# Nanobody mutations against a Pseudoalteromonas Hpt domain

The target was an Hpt domain protein from Pseudoalteromonas.

Target sequence: MFNQTTVKQLEADVGKDVLGQLFAVFKSEATKLTEQIMAVTTLDNDAVRFSHSLKSCARSYGADQLGALAETLEAHAKNNDTAFFAERALLPEIHSATMAAIPIS

Starting nanobody (the binder), numbered sequentially along its chain: QVQLVESGGGLVQAGGSLRLSCAASGYTDSNYFMGWYRQAPGKERELVAGIFEKDGITYYADSVKGRFTISRDNAKNTVYLQMNSLKPEDTAVYYCAALEIGDYLKMYWGQGTQVTVSS

Predicted starting complex, target first:
Amino acid sequence: MFNQTTVKQLEADVGKDVLGQLFAVFKSEATKLTEQIMAVTTLDNDAVRFSHSLKSCARSYGADQLGALAETLEAHAKNNDTAFFAERALLPEIHSATMAAIPIS
Amino acid sequence: QVQLVESGGGLVQAGGSLRLSCAASGYTDSNYFMGWYRQAPGKERELVAGIFEKDGITYYADSVKGRFTISRDNAKNTVYLQMNSLKPEDTAVYYCAALEIGDYLKMYWGQGTQVTVSS
Repeated sequence: MFNQTTVKQLEADVGKDVLGQLFAVFKSEATKLTEQIMAVTTLDNDAVRFSHSLKSCARSYGADQLGALAETLEAHAKNNDTAFFAERALLPEIHSATMAAIPIS
Repeated sequence: QVQLVESGGGLVQAGGSLRLSCAASGYTDSNYFMGWYRQAPGKERELVAGIFEKDGITYYADSVKGRFTISRDNAKNTVYLQMNSLKPEDTAVYYCAALEIGDYLKMYWGQGTQVTVSS
């Protein structure tokens, strides 16, 4: 669920204690962005912005499956493609699985 | 963009002290982890000490614990590393670094300041 190269690089950069704090921030931010994406009703600048932010957040912490979904959602939102709404149906499950897999919980 | 400028390096005898400063600019509203890193020739760069800007919680490498103290100015623009009881093995280029903790993680590096500890 998490890219081990990314996680090991983060640990090397900040140490185990700080890494724990970083993953707590990740959990809070990814949950907020997931809720925002699920609340989208129109494919406007917010749909693009929330999807882009979730992609960036997820990949920074090595959550590649969540990042890949967010990238797909971002592309749909940019293209005004209503496939966004069908694809985001996967987001609650992938978000929940990602939160359960955080290396320090 | 975050910009970091280190100062305070120099030549000092073993047992001596130095105080490094890191002047920071270009901060966003994000939380930051500010760190001092060092790299000696032929060695990997290592985290020496760090501090979270939001709550002031600190971290120290075992090799410097009890000798080095990281601190920050109340204005939040300058981070200090007080280096006491210096040893020749502390000789390195010291880098200030900022980890931006926002929607994503981004690391910013200073250009470094040389610390040389003579025996």

All structures and changes in binding described here were computed, and none was measured.

## 1. Position 101

The first design changed I to V at position 101 in the binder's CDR3, where isoleucine packed against target L22 and V25.

Predicted affinity was essentially unchanged, so the starting design remained the reference, the best so far. Valine reached the same residues, suggesting that this hydrophobic contact could spare a methyl group.

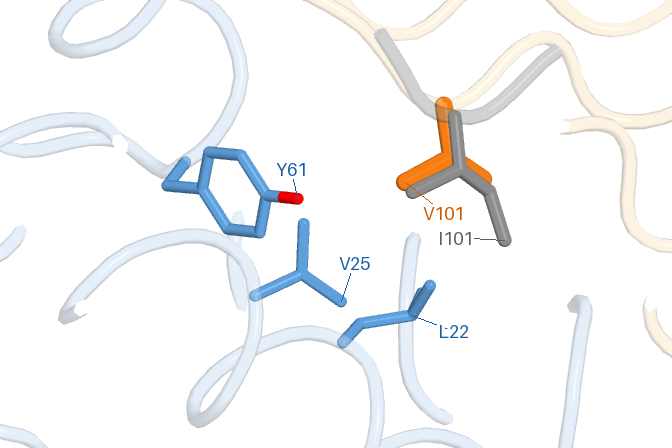
I to V at position 101 beside target L22, V25 and Y61, with the old side chain gray, the new one orange and target residues blue. Only one of the repeated predictions is pictured each time, with dashes for its possible hydrogen bonds; the text counts only contacts that most of the models share.

## 2. Positions 33 and 52

This design combined F to Y at position 33 in CDR1 with F to G at position 52 in CDR2. Both phenylalanines lay against target V18, and F52 also met Q21.

The pair was strongly disfavored by the calculation and was dropped. No reliable bound structure emerged. Glycine probably left V18 and Q21 exposed, although the added hydroxyl at 33 may also have contributed.

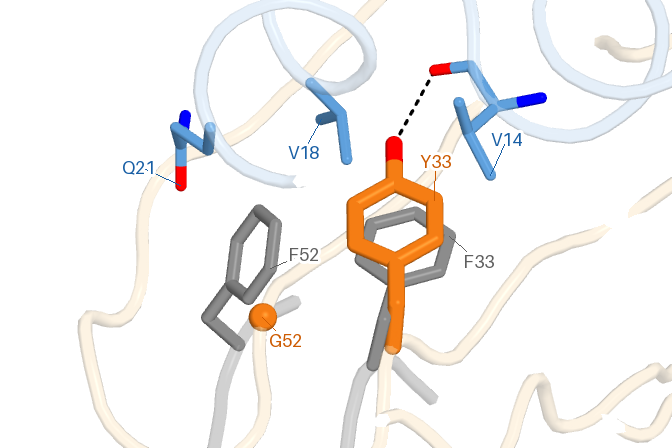
F to Y at position 33 and F to G at position 52, near target V14, V18 and Q21.

## 3. Position 52

Next came F to L at position 52, replacing the ring that rested on target V18 and Q21.

This design was predicted to bind more tightly and became the reference. Leucine kept both partners, and its smaller hydrophobic side chain may have let the binder settle more comfortably. Binder Y37 gained packing against target D13, Y59 met G15, and the G102 backbone hydrogen-bonded to Y61. Meanwhile, binder D103 lost its packing on S53 and its backbone hydrogen bond with C57.

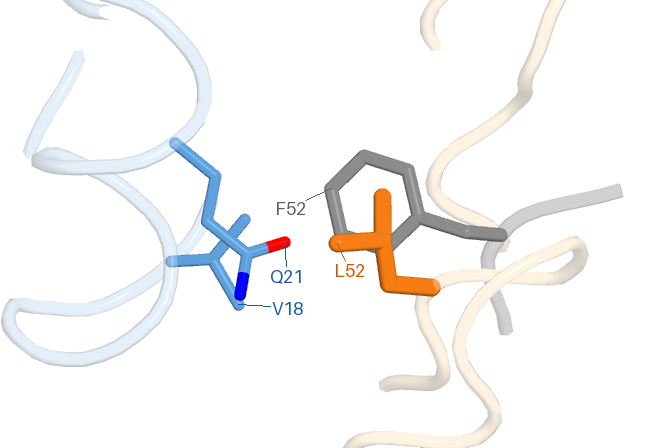
F to L at position 52, with target V18 and Q21.

## 4. Positions 52 and 59

The mutations, both in CDR2, were L to F at position 52 and Y to R at position 59. Leucine had contacted target V18 and Q21, and tyrosine had covered G15.

Predicted affinity was lower, and the reference stood. F52 kept the same partners and R59 lay against V18, but binder G102 lost its hydrogen bond to Y61 and D103 left target E29. Undoing the previous mutation could account for the decline, so arginine's own effect remained unclear.

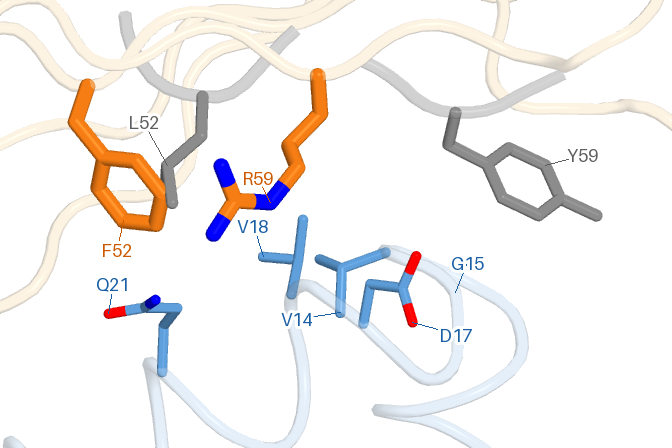
L to F at position 52 and Y to R at position 59, alongside target V14, G15, D17, V18 and Q21.

## 5. Positions 33 and 57

F to L at position 33 was paired with I to L at position 57 in CDR2. In the reference, F33 covered target V14 and V18, while I57 only grazed Q21.

The calculation heavily disfavored this design, which was discarded. Its placement on the target was uncertain. Losing the broad ring over the valines seemed the likelier cause, but neither mutation was tested alone.

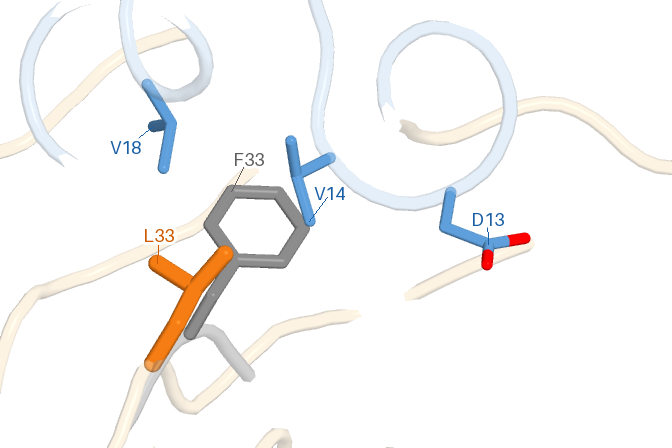
F to L at position 33, near target D13, V14 and V18.

## 6. Positions 52 and 105

Here the mutations were L to V at position 52 and L to G at position 105 in CDR3. L52 touched target V18 and Q21. L105 nestled among L10, L22 and Y61, with its backbone hydrogen-bonded to S60.

Binding was predicted to be much weaker, and neither change was kept. The model found no dependable arrangement. Glycine would have vacated a hydrophobic site, while valine would have shortened the reach toward V18, and either could have been costly.

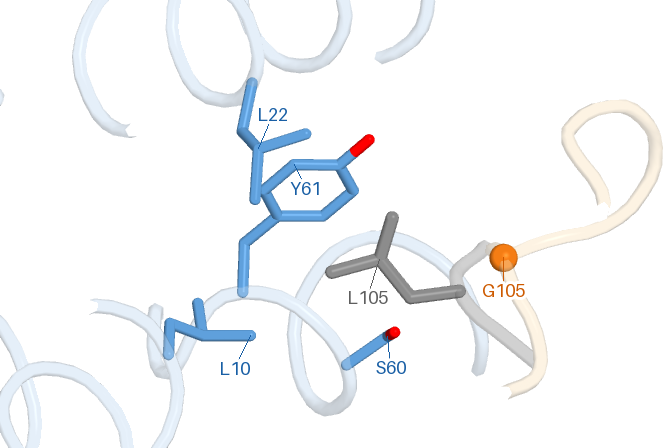
L to G at position 105, overlaid on the reference pose with target L10, L22, S60 and Y61.

## 7. Position 104

This design changed Y to P at position 104, where the CDR3 tyrosine leaned on target S56.

Proline was predicted to destabilize the complex severely and was rejected. The binder could not be placed with confidence. Besides removing the aromatic ring, proline restricts the backbone and lacks an amide hydrogen, so it may have distorted the loop next to L105.

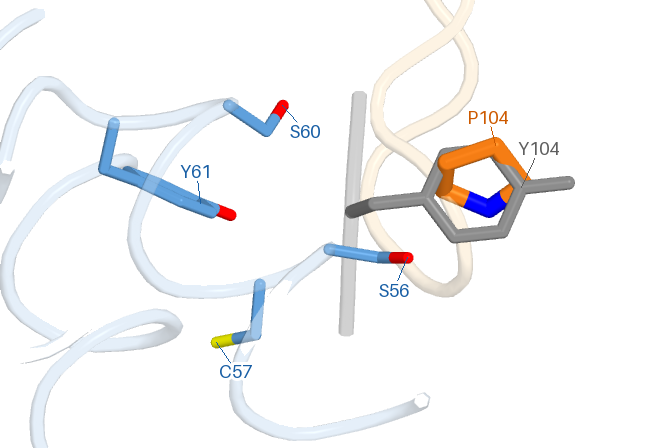
Y to P at position 104, superimposed on the reference pose with target S56, C57, S60 and Y61.

## 8. Position 52

L to I at position 52 exchanged the side chain on target V18 and Q21 for its isomer.

Predicted affinity was far lower, so leucine stayed. No trustworthy complex was obtained. Isoleucine, like valine, branches next to the backbone, whereas leucine and phenylalanine branch farther out. Shape therefore seemed to matter here as well as hydrophobicity.

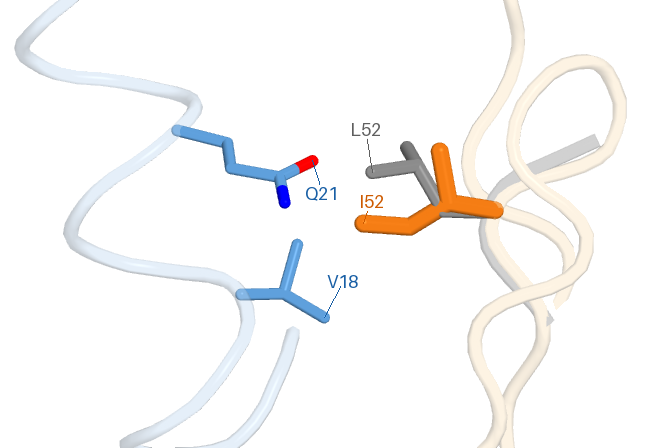
L to I at position 52, laid onto the reference pose with target V18 and Q21.

## 9. Position 101

The mutation was I to T at position 101, the residue packed against target L22 and V25.

Threonine was strongly disfavored by the calculation, and isoleucine was retained. The bound geometry was left unresolved. Threonine resembles the previously tolerated valine, with a hydroxyl replacing a methyl, so the likely problem was a polar group facing a nonpolar surface.

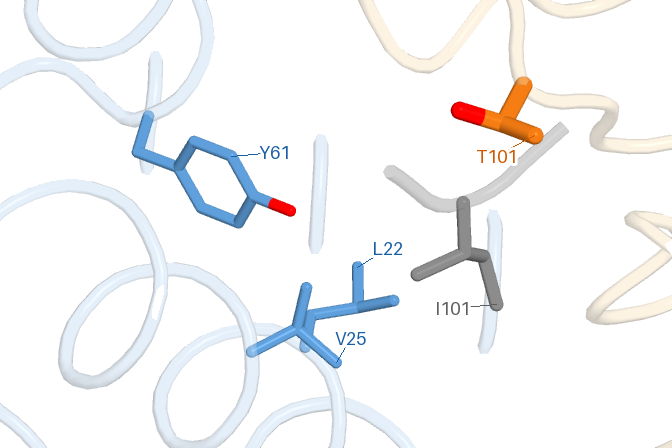
I to T at position 101, overlaid on the reference pose with target L22, V25 and Y61.

## 10. Positions 103 and 105

D to I at position 103 in CDR3 accompanied L to Q at position 105. The aspartate lay against target E29, while the leucine contacted L10, L22 and Y61 and bonded to S60 through its backbone.

The design was predicted to bind far more weakly and was set aside. It yielded no credible binding mode. A polar amide would plausibly suit the hydrophobic site at 105 poorly, though isoleucine's share could not be separated.

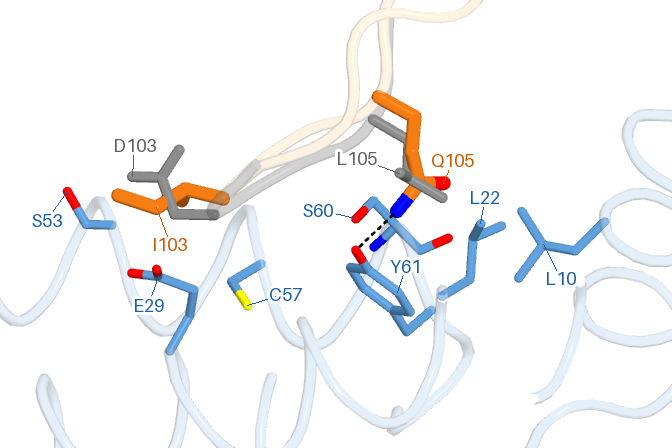
D to I at position 103 and L to Q at position 105, among target L10, L22, E29, S53, C57, S60 and Y61.

## 11. Position 33

F to Y at position 33 was now made alone, adding a hydroxyl to the ring over target V14 and V18.

Predicted affinity was lower, leaving the reference in place. Tyrosine kept the packing and hydrogen-bonded to the V14 backbone, but CDR3 contacts changed. Binder D103 traded E29 for packing on S53 and a backbone bond with C57, G102 lost its bond to Y61, and L105 lost L22. The new hydrogen bond apparently did not pay for these rearrangements.

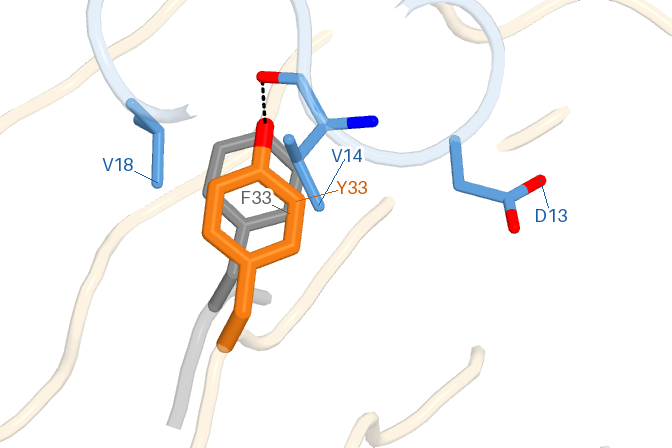
F to Y at position 33, with target D13, V14 and V18.

## 12. Positions 102 and 104

This design joined G to F at position 102 with Y to I at position 104. The glycine backbone had bonded to target Y61, and the tyrosine had touched S56.

The pair was predicted to destabilize the complex and was not carried forward. The binder shifted: F102 met V25, E29 and C57, bonding backbone to backbone with C57, while I104 met L10 and S60, with a backbone bond to S60.

Elsewhere, binder L52 moved from V18 to L22, D55 hydrogen-bonded to Q21, and the I101 backbone bonded to Y61. I101 lost V25, and Y37 lost its packing on D13. The new contacts perhaps failed to compensate for displacing established ones.

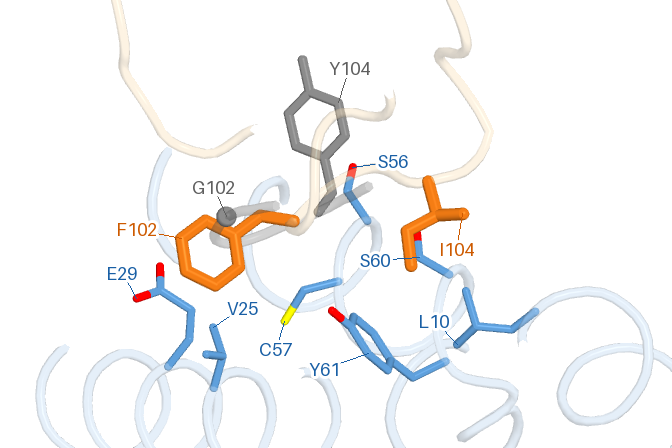
G to F at position 102 and Y to I at position 104, with target L10, V25, E29, S56, C57, S60 and Y61.

## 13. Positions 33 and 55

F to M at position 33 came with D to S at position 55 in CDR2. F33 sat on target V14 and V18, whereas D55 barely reached Q21.

Much weaker binding was predicted, so both mutations were abandoned. No well-defined complex resulted. Flexible methionine may have been a poor substitute for a flat ring, although serine's effect was not isolated.

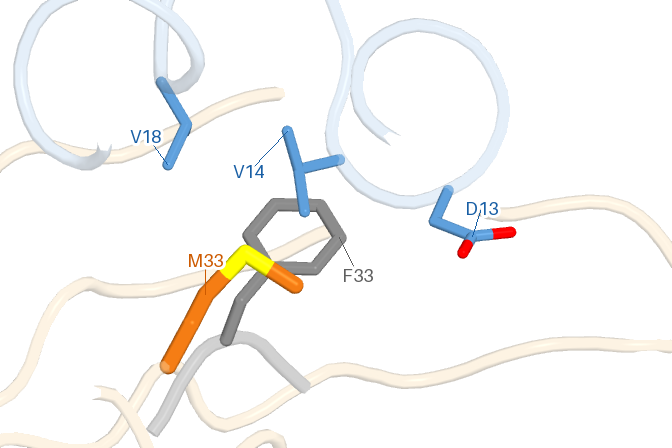
F to M at position 33, beside target D13, V14 and V18.

## 14. Position 107

The next mutation was M to D at position 107, where the CDR3 methionine packed against target D13.

Predicted affinity fell sharply, and the reference was unchanged. The model could not settle on a reliable pose. Aspartate would have placed a negative charge beside the acidic D13 while removing nonpolar packing, a plausible double penalty.

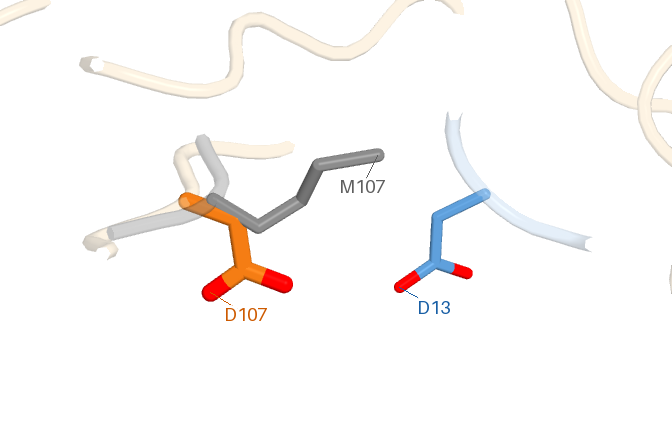
M to D at position 107, next to target D13.

## 15. Positions 102 and 105

G to Y at position 102 was combined with L to M at position 105. The backbones at these positions had bonded to target Y61 and S60, respectively, and L105 had packed among L10, L22 and Y61.

This combination was heavily disfavored by the calculation and was not kept. Its bound structure was too uncertain to interpret. As with phenylalanine earlier, a ring at 102 may have crowded the loop, but methionine could also have fitted poorly.

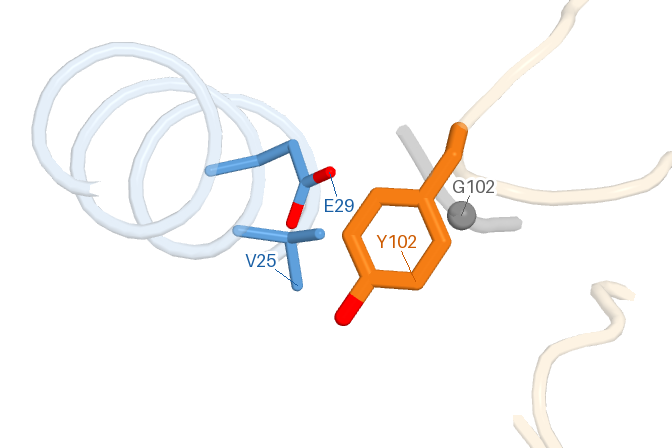
G to Y at position 102, near target V25 and E29.

## 16. Positions 103 and 107

The mutations were D to Y at position 103 and M to F at position 107. The old residues rested against target E29 and D13, respectively.

The calculation favored this design, which became the new reference. Y103 spanned E29, S53 and C57, while F107 remained against D13. Tyrosine removed a negative charge near E29 and offered a broader surface, and phenylalanine may have packed more firmly than methionine. Neither mutation could be credited individually.

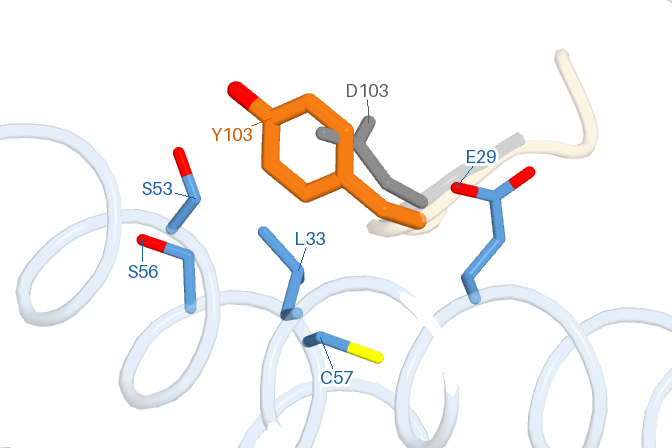
D to Y at position 103, with target E29, L33, S53, S56 and C57.

## 17. Positions 33 and 103

F to L at position 33 was paired with Y to T at position 103. The phenylalanine had covered target V14 and V18, and the tyrosine E29, S53 and C57.

The design was predicted to bind much more weakly, and the reference was retained. L33 still touched both valines. T103 hydrogen-bonded to E29 and packed on C57 but no longer reached S53, and binder L105 lost its packing on S60. Smaller side chains probably covered both patches less well, though their separate costs were unknown.

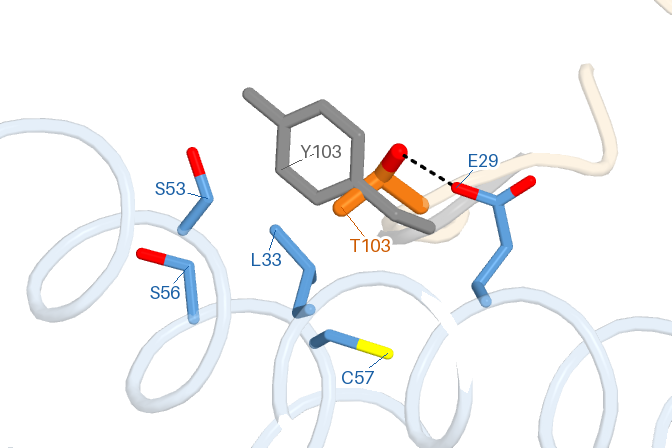
Y to T at position 103, with target E29, L33, S53, S56 and C57.

## What the predictions favored

The best design was design 16, carrying F to L at position 52, D to Y at position 103 and M to F at position 107. Its predicted affinity was far higher than the starting nanobody's, and its modelled interface was moderately confident.

Final sequence: QVQLVESGGGLVQAGGSLRLSCAASGYTDSNYFMGWYRQAPGKERELVAGILEKDGITYYADSVKGRFTISRDNAKNTVYLQMNSLKPEDTAVYYCAALEIGYYLKFYWGQGTQVTVSS

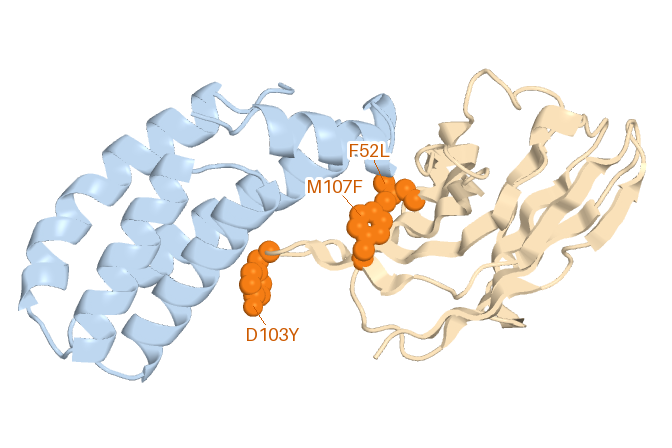
The final complex, with the target pale blue, the binder pale orange and side chains that differ from the start as orange spheres.

The predictions favored nonpolar coverage of the target's helices: phenylalanine at binder position 33 over V14 and V18, leucine at 52 against V18 and Q21, and isoleucine or valine at 101 against L22 and V25. Leucine at 105 sat among L10, L22 and Y61, although its replacements were tested only in pairs.

Around this core, the favored design had aromatic residues at 103, 104 and 107, facing the E29–S53–C57 patch, S56 and D13, respectively. It also kept hydrogen bonds from framework Y37 to the target's D13 backbone, and from the G102 and L105 backbones to Y61 and S60.

The single mutations to avoid, by these predictions, were tyrosine at 33, isoleucine at 52, threonine at 101, proline at 104 and aspartate at 107. Paired mutations also cautioned against bulk at 102 and against losing the ring at 33. Overall, the calculation favored well-fitting, uncharged side chains over an extra hydrogen bond gained at the expense of packing.